Client: The target is a GIY-YIG domain-containing protein from Pseudomonadota.

Target sequence: MTNLETDWWVYLVRCSDQSLYTGVTTDLVRRVDEHNGRQPGGARYTRARRPVALVWSERCNSRSEAQRQEAAVRRLSRRQKDRLIDHGDPGVSV

Starting nanobody, numbered sequentially along the chain: QVQLVESGGGSVQAGGSLRLSCAASGSIFSINSMGWYRQAPGKQRELVAAIYSGGITVYADFVKGRFTISRDNAKNTVYLQMNSLKPEDTAVYYCKANLRLSPRLYGTEIYWGQGTQVTVSS

The two are predicted to dock like this:
Amino acid sequence: MTNLETDWWVYLVRCSDQSLYTGVTTDLVRRVDEHNGRQPGGARYTRARRPVALVWSERCNSRSEAQRQEAAVRRLSRRQKDRLIDHGDPGVSV
Amino acid sequence: QVQLVESGGGSVQAGGSLRLSCAASGSIFSINSMGWYRQAPGKQRELVAAIYSGGITVYADFVKGRFTISRDNAKNTVYLQMNSLKPEDTAVYYCKANLRLSPRLYGTEIYWGQGTQVTVSS
């Protein structure tokens, strides 16, 4: 049994058509790779809209907190999501 | 190096109000978000409210309409105005910040305050 805390992240990716996809994960790098087809997995929505880029993320204390934050982010308008991205700049991977 | 200092806790009767403050200091590139969590004895720490750098706020369902989170960016300080307090709001309230320490680092780092006690009596 591991003694390490599992990091949970809520995140937004921007797709090739400029749409936004909200998700949660324990590993941002792996999840972005999955969305882009560099690993198995991903999501049907992002598969059709590759490449995607991580544009916002927030570390959470637990799975349930990440899921709560995910729901809150999904309820935001596009304008609100754009403000979140512009002001909360994540470590965008290249 | 980074410190979060909470203040404003105390004892009030049911229906009363308190205002919590949390100031962040130290070497900080940017503040991704700040927020308040609470923990009652024997319970897990739970989100109360958070505010993101873009001014977006999130509240736990139990808060609806009673608490307001706000931020003073010039002071790196977040506030929680708590109105219509109930005995079940009794807990230690913790400030949490998600901070970027460098423009070159991936993601954020989480920092916690020491906590401030809020006690609401009948």

Consultant: All structures and binding outcomes here are predicted by computation, not measured.

Client: The first trial makes S53T, I56W and R100H in the binder. In CDR2, S53 hydrogen-bonds to the backbone of target H87 and I56 rests against target L76, Q80 and L84, while R100 in CDR3 forms a salt bridge with target D89. How well is this variant expected to bind?

Consultant: Probably far less well than the starting design, which remains our baseline. It has no reliable placement on the target. Tryptophan may be too bulky at position 56, but the mutations cannot be judged separately.

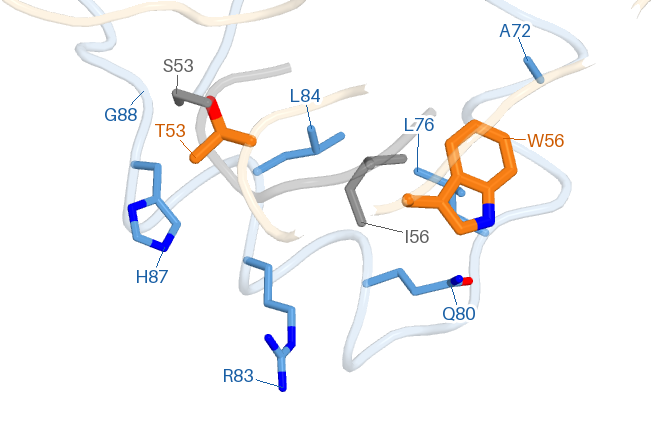
I56W and S53T near target L76, Q80, L84 and H87, with old side chains gray, new ones orange and target residues blue. These views use one predicted model apiece and draw its polar contacts as dashes; the discussion ignores those that don't recur across predictions.

Client: Binder N32, in CDR1, hydrogen-bonds to target E58 and the S57 backbone, and binder S53 lies against target H87. Is N32E with S53F harmful or helpful?

Consultant: Very harmful, by prediction, and no dependable binding arrangement emerges. Glutamate might be repelled by target E58, or phenylalanine might crowd target H87.

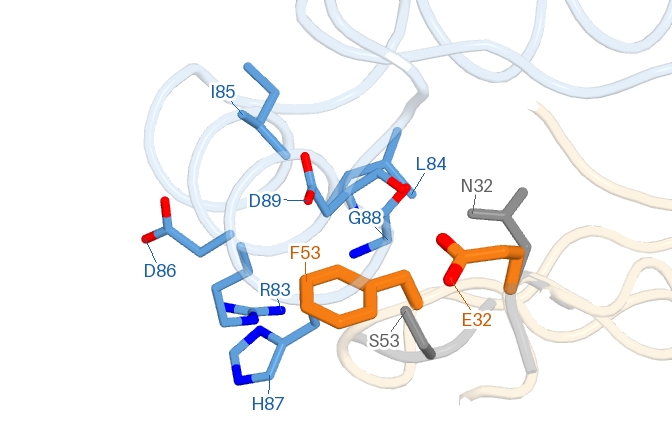
N32E and S53F laid onto the earlier design's pose, with target R83 through D89.

Client: Binder Y106, in CDR3, leans on target G91. Does Y106F improve recognition?

Consultant: No, predicted recognition worsens, and the binder's position becomes uncertain. Only a hydroxyl is removed, which suggests it matters, though the contact with target G91 does not explain why.

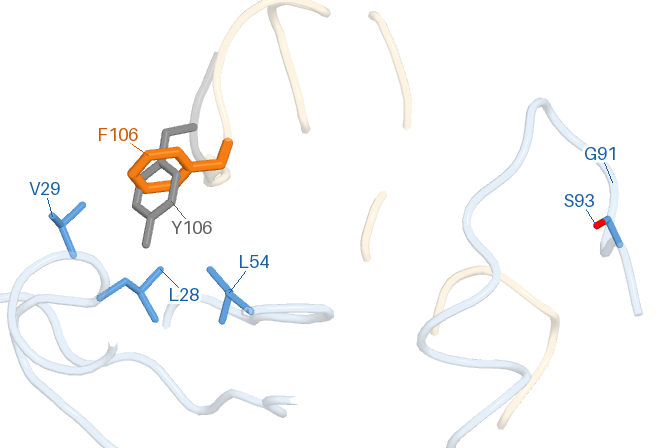
Y106F with target L28, V29, L54, G91 and S93.

Client: Y106V changes that same tyrosine, and I110Y replaces a CDR3 isoleucine lying against target R59 and C60. Should the pair be considered a gain-of-binding variant?

Consultant: No, it is predicted to lose binding. The complex is too uncertain to read new contacts. Losing the tyrosine at 106 and adding bulk at 110 are both plausible causes.

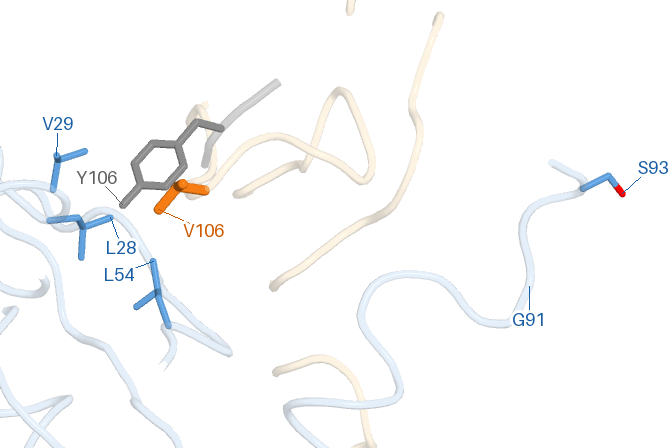
Y106V with target L28, V29, L54, G91 and S93.

Client: Binder K96 hydrogen-bonds to the backbone of target R59, binder R100 pairs with target D89, and binder G107 grazes target G91. How would you characterise K96P, R100S and G107K together?

Consultant: Strongly unfavourable: predicted binding suffers, and no trustworthy fit appears. Proline cannot supply lysine's hydrogen bond and may distort the base of CDR3, while serine cannot form a salt bridge. Any of the three could contribute.

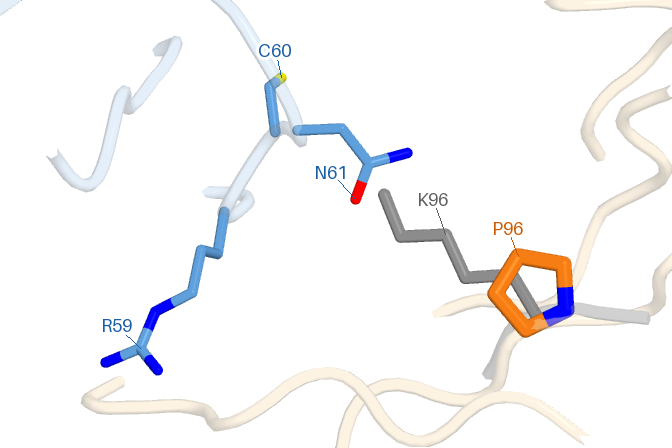
K96P laid onto the earlier design's pose, beside target R59, C60 and N61.

Client: Next come N32Q and T108L. Binder N32 bonds to target S57 and E58, whereas T108, in CDR3, only brushes target W9 and R59. How does this one fare?

Consultant: It is expected to bind far less well, and its placement is unresolved. The longer glutamine may misalign the amide at 32, though leucine could share the blame.

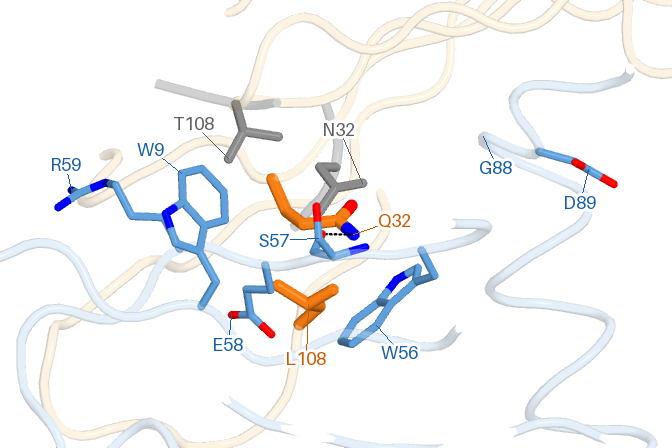
N32Q and T108L with target W9, S57, E58 and R59.

Client: Is T108Q, at that same lightly engaged threonine, harmful or helpful?

Consultant: Helpful in the predictions, and it becomes the baseline. Q108 packs against target W9, E58 and R59. It hydrogen-bonds to the backbone of target S57 and R59 and to the S57 side chain, and its own backbone bonds to R59. Glutamine seems to have the reach and polarity to engage this strand, apparently outweighing the lost salt bridge between binder E109 and target R59.

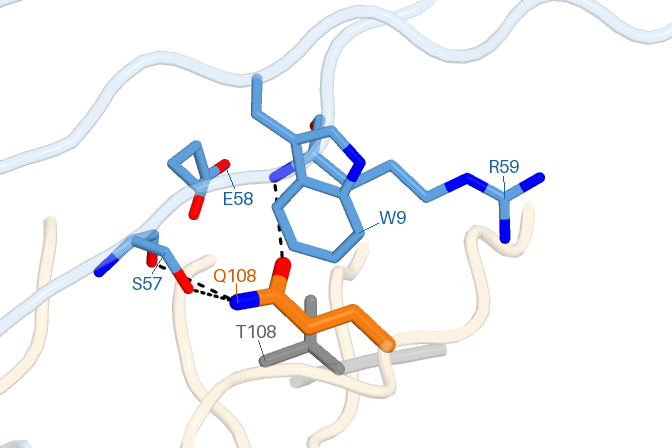
T108Q with target W9, S57, E58 and R59.

Client: In this baseline, the backbone of binder G54 bonds to target R83, and binder R100 hardly reaches target D89. Binder L105 covers target L54, V55 and W56, its backbone bonding to target S57. Do G54L, R100Y and L105I improve recognition?

Consultant: No, predicted recognition worsens greatly, with no credible pose to inspect. Leucine may restrict the CDR2 turn, or isoleucine's branching near the backbone may disturb the fit along the target strand.

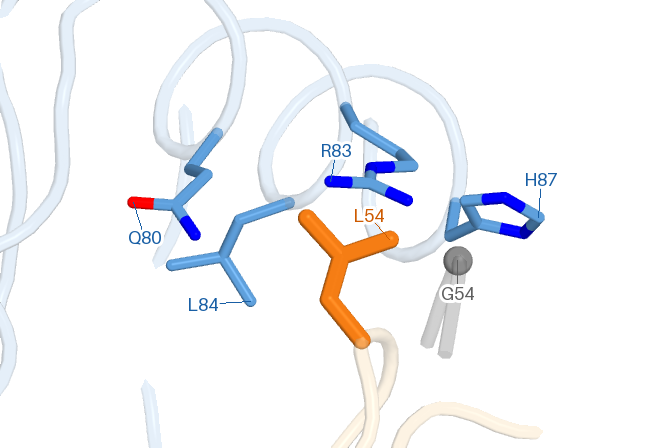
G54L with target Q80, R83, L84 and H87.

Client: In CDR1, S30 has no lasting contact and S33 hydrogen-bonds to target E58. Does S30N with S33G count as a gain?

Consultant: No, predicted binding is about the same, so neither is kept. N30 skims target P90, and G33 only grazes target E58. The serine's hydrogen bond appears dispensable, at least alongside S30N.

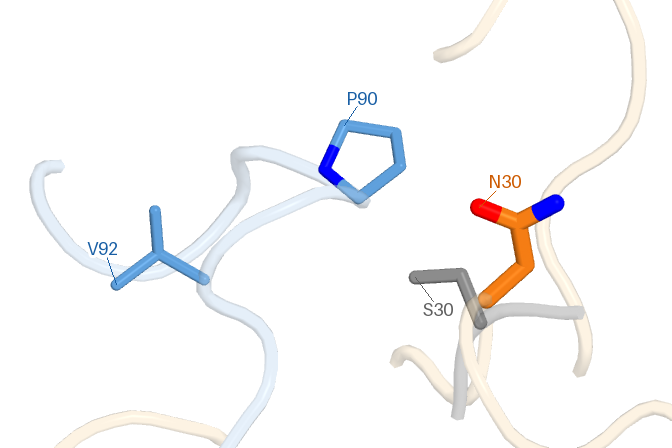
S30N with target P90 and V92.

Client: Binder R100 makes only glancing contact with target D89, while binder I110 lies against target R59, C60 and N61. What is the effect of R100M with I110W?

Consultant: Strongly unfavourable: predicted binding suffers, and the binder has no clear position on the target. Tryptophan may be too large at 110, and methionine removes a positive charge near target D89, so either could be responsible.

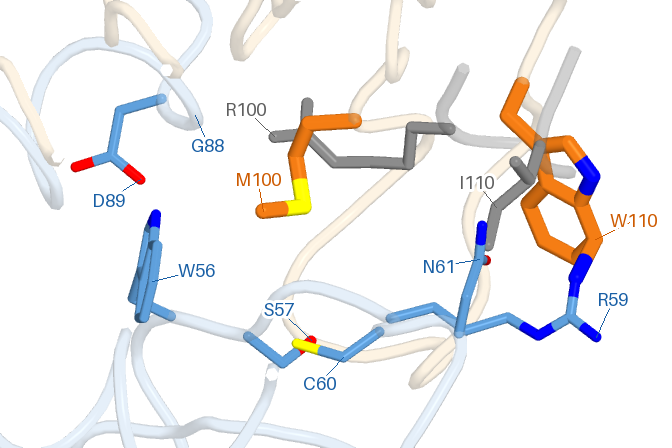
I110W and R100M with target R59, C60, N61 and D89.

Client: Binder V58, in CDR2, sits against target A72, and binder G107 now brushes target W9. After V58I and G107D, how well should this bind?

Consultant: Probably better than before, the predictions say, and both join the baseline. I58 still rests on target A72, while D107 has no steady partner. Isoleucine may fill the space against the target helix better, but aspartate could be acting through the shape of CDR3.

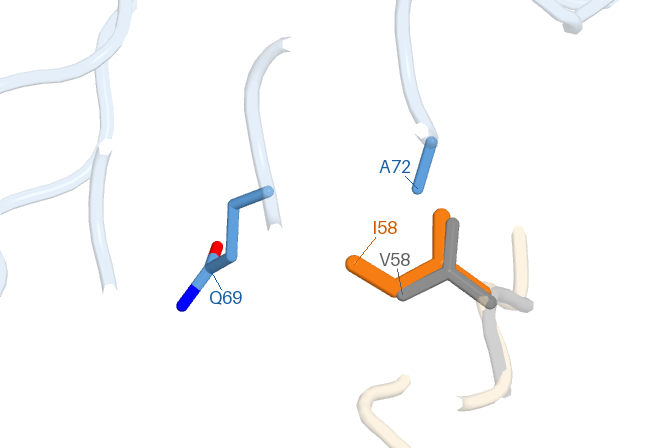
V58I with target Q69 and A72.

Client: Now take F29S, S53G and S102T. Binder F29 and S102 make no stable contact, and S53 at this stage lightly touches target L84, H87 and G88. Is the combination harmful or helpful?

Consultant: Helpful to the modelled complex, and all three are carried forward. S29 and T102 still lack steady partners, and G53 just brushes target R83, L84 and H87. These contacts do not explain the gain, although glycine might let CDR2 settle more comfortably.

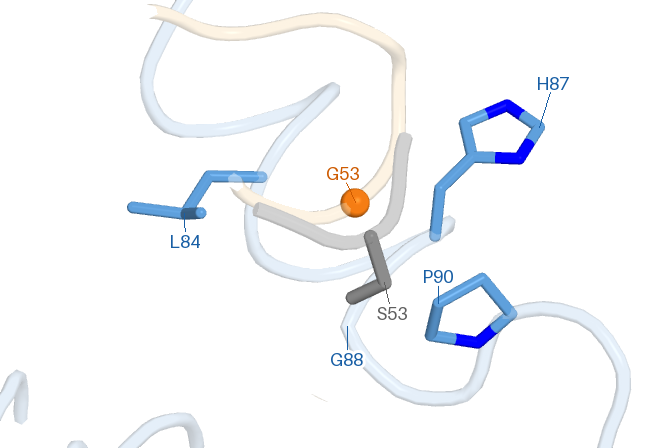
S53G with target L84, H87, G88 and P90.

Client: Binder S30 has no regular partner, while Q108 packs against target W9 and R59 and bonds to target S57 and R59. Does S30K with Q108Y improve recognition?

Consultant: No, predicted recognition worsens sharply. K30 finds no partner. Y108 keeps the packing but loses the bonds to the target's S57 side chain and R59 backbone, and binder N32 loses its bond to target S57. The thinner hydrogen-bond network is a likely cause, though S30K cannot be excluded.

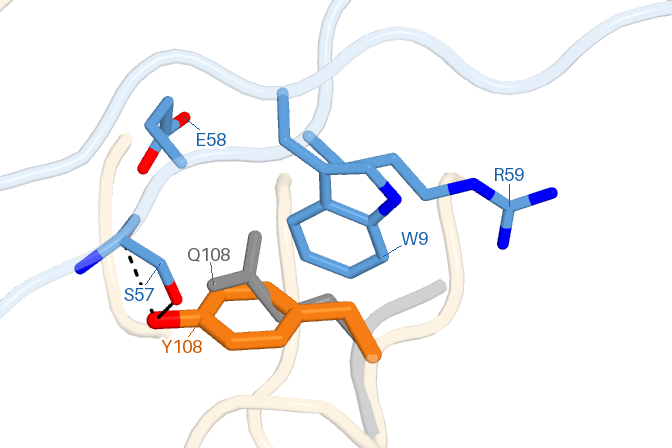
Q108Y with target W9, S57, E58 and R59.

Client: Binder I110 currently rests on target R59. Is I110W on its own a gain-of-binding variant?

Consultant: No, it is predicted to lose binding. W110 reaches target N61 as well as R59, and binder K96 gains a hydrogen bond to N61, but binder Y37, in the framework, loses its bond to target Q69. The large ring may win local contact at the expense of the fit elsewhere.

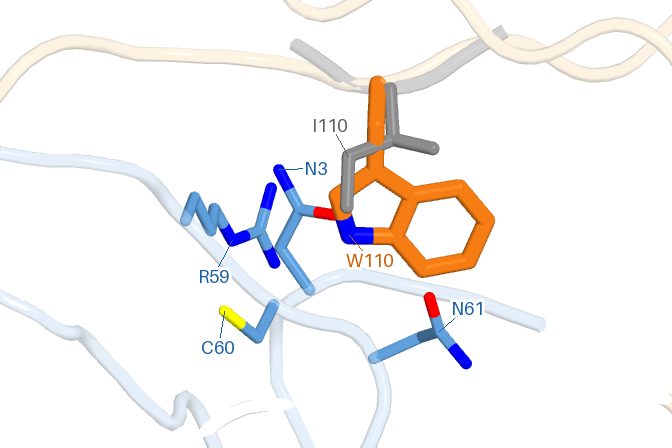
I110W with target N3, R59, C60 and N61.

Client: Binder I31 has no persistent contact, the backbone of binder G54 bonds to target R83, and binder D107 just skims target W9. How would you characterise I31W, G54L and D107W together?

Consultant: Strongly unfavourable: computed binding suffers. Neither tryptophan adds contact, while binder L54 keeps the backbone bond and leans on target R83. Binder Y106 gains packing with target L54, and binder Q108 with target E58, but binder K96 loses a salt bridge with target E65. That loss, or strain from replacing the glycine, may outweigh the added packing; no single mutation can be blamed.

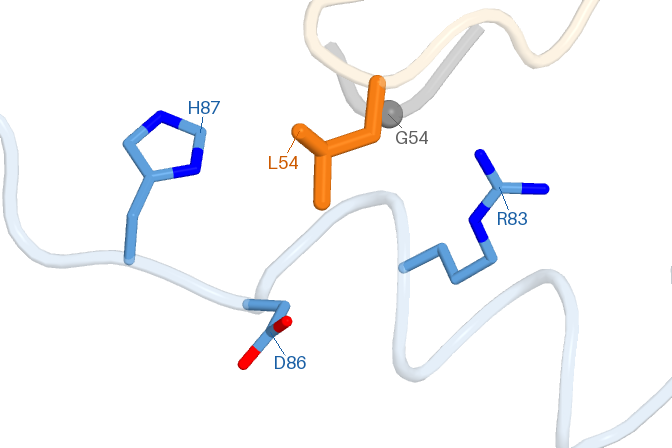
G54L with target R83, D86 and H87.

Client: Binder S29, in CDR1, has no consistent partner on the target. After S29T, how well does the design bind?

Consultant: It is expected to bind about as well as before, and the baseline keeps serine. T29 is equally unengaged, so its extra methyl group probably has little to act on.

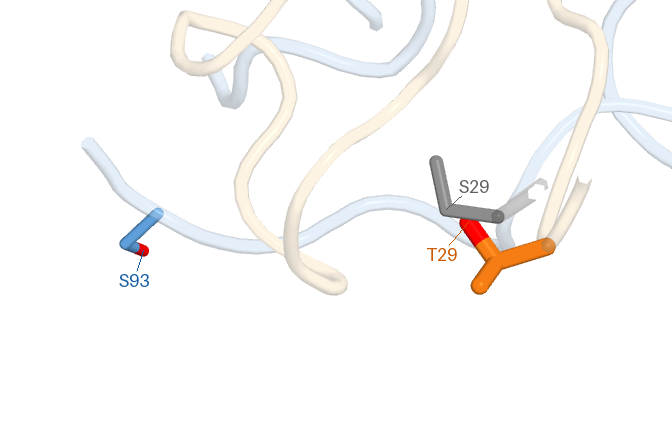
S29T with target S93.

Client: Binder G54 bonds through its backbone to target R83, and binder I110 sits against target R59. Is G54M with I110T harmful or helpful?

Consultant: Very harmful, by prediction. M54 keeps the backbone bond and meets target H87, but T110 scarcely reaches target R59. The binder shifts on the target, and its Y37 loses the bond to target Q69. Methionine may push CDR2 out of place, or the smaller, polar threonine may give too little support at 110.

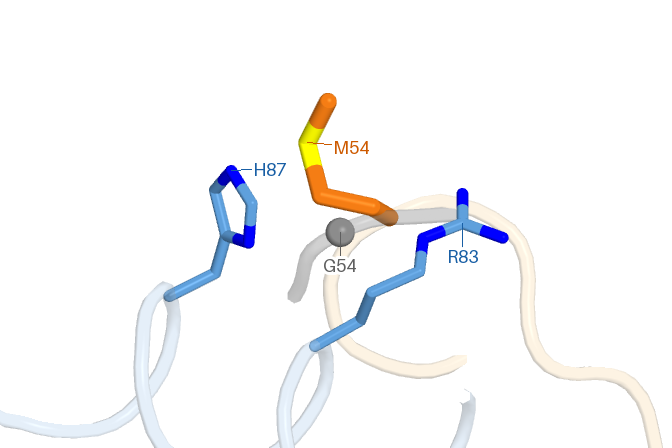
G54M with target R83 and H87.

Client: Binder I31, in CDR1, makes no sustained contact. Does I31L improve recognition?

Consultant: No, predicted recognition is essentially unaffected, and the baseline stands. L31 does not engage the target either, which probably explains why such a similar side chain is tolerated.

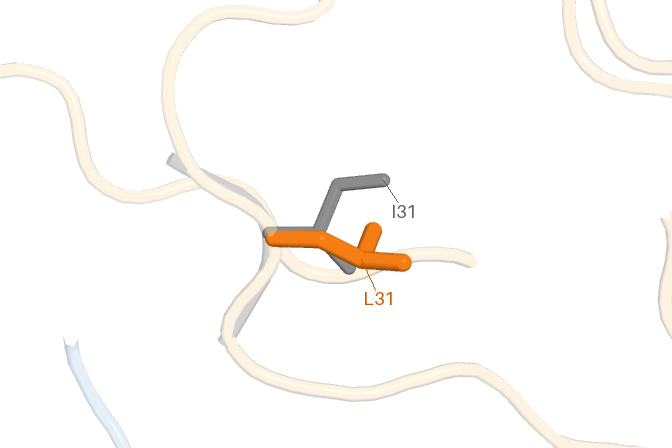
I31L, with no target residue close enough to be drawn.

Client: Binder P103, in CDR3, also lacks a regular partner. Should P103L be considered a gain-of-binding variant?

Consultant: No, the predicted effect is neutral, and proline stays. L103 forms no lasting contact, and the loop seems not to depend on proline's rigidity here.

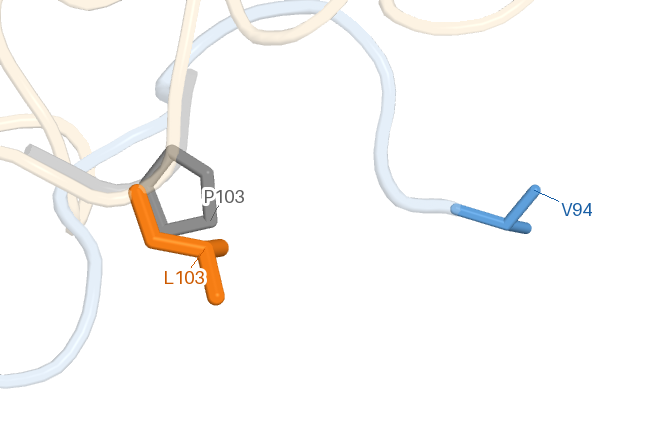
P103L with target V94.

Client: Which design is best overall?

Consultant: The baseline carrying T108Q, then V58I and G107D, then F29S, S53G and S102T. It is predicted to bind far better than the starting design, and its interface is modelled with confidence.

Final sequence: QVQLVESGGGSVQAGGSLRLSCAASGSISSINSMGWYRQAPGKQRELVAAIYGGGITIYADFVKGRFTISRDNAKNTVYLQMNSLKPEDTAVYYCKANLRLTPRLYDQEIYWGQGTQVTVSS

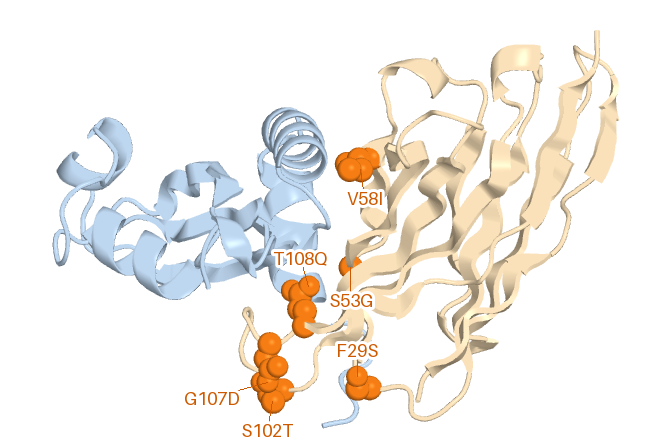
The whole final complex, with the target pale blue, the binder pale orange and the side chains that differ from the start as orange spheres.

Client: What does this target want from a binder?

Consultant: The predictions favour a network of hydrogen bonds along the target strand at S57, E58 and R59, supplied by the amides of binder N32, N98 and Q108 and by binder K96, which also pairs with target E65. Glutamine at 108 has the clearest support, since it improves predicted binding on its own.

Around that network they favour moderately sized hydrophobic side chains: binder I56 and I58 against the target helices, L105 over target L54 to W56, and I110 on target R59. Binder Y106 rests on target L28 and V29 in the final model and seems best left as tyrosine. Binder Y37, Y52 and W112 also make contacts but are never varied, and binder R100, paired with target D89, is only changed alongside other residues.

The predictions argue against an aromatic ring at binder position 110. With less certainty, because the mutations come in groups, they also argue against replacing binder N32, K96 or R100, putting bulk in place of G54, and using leucine or tyrosine at 108. Binder positions 29, 31 and 103 tolerate the single mutations tried there. Added packing does not appear to pay when it costs polar contacts elsewhere in the interface.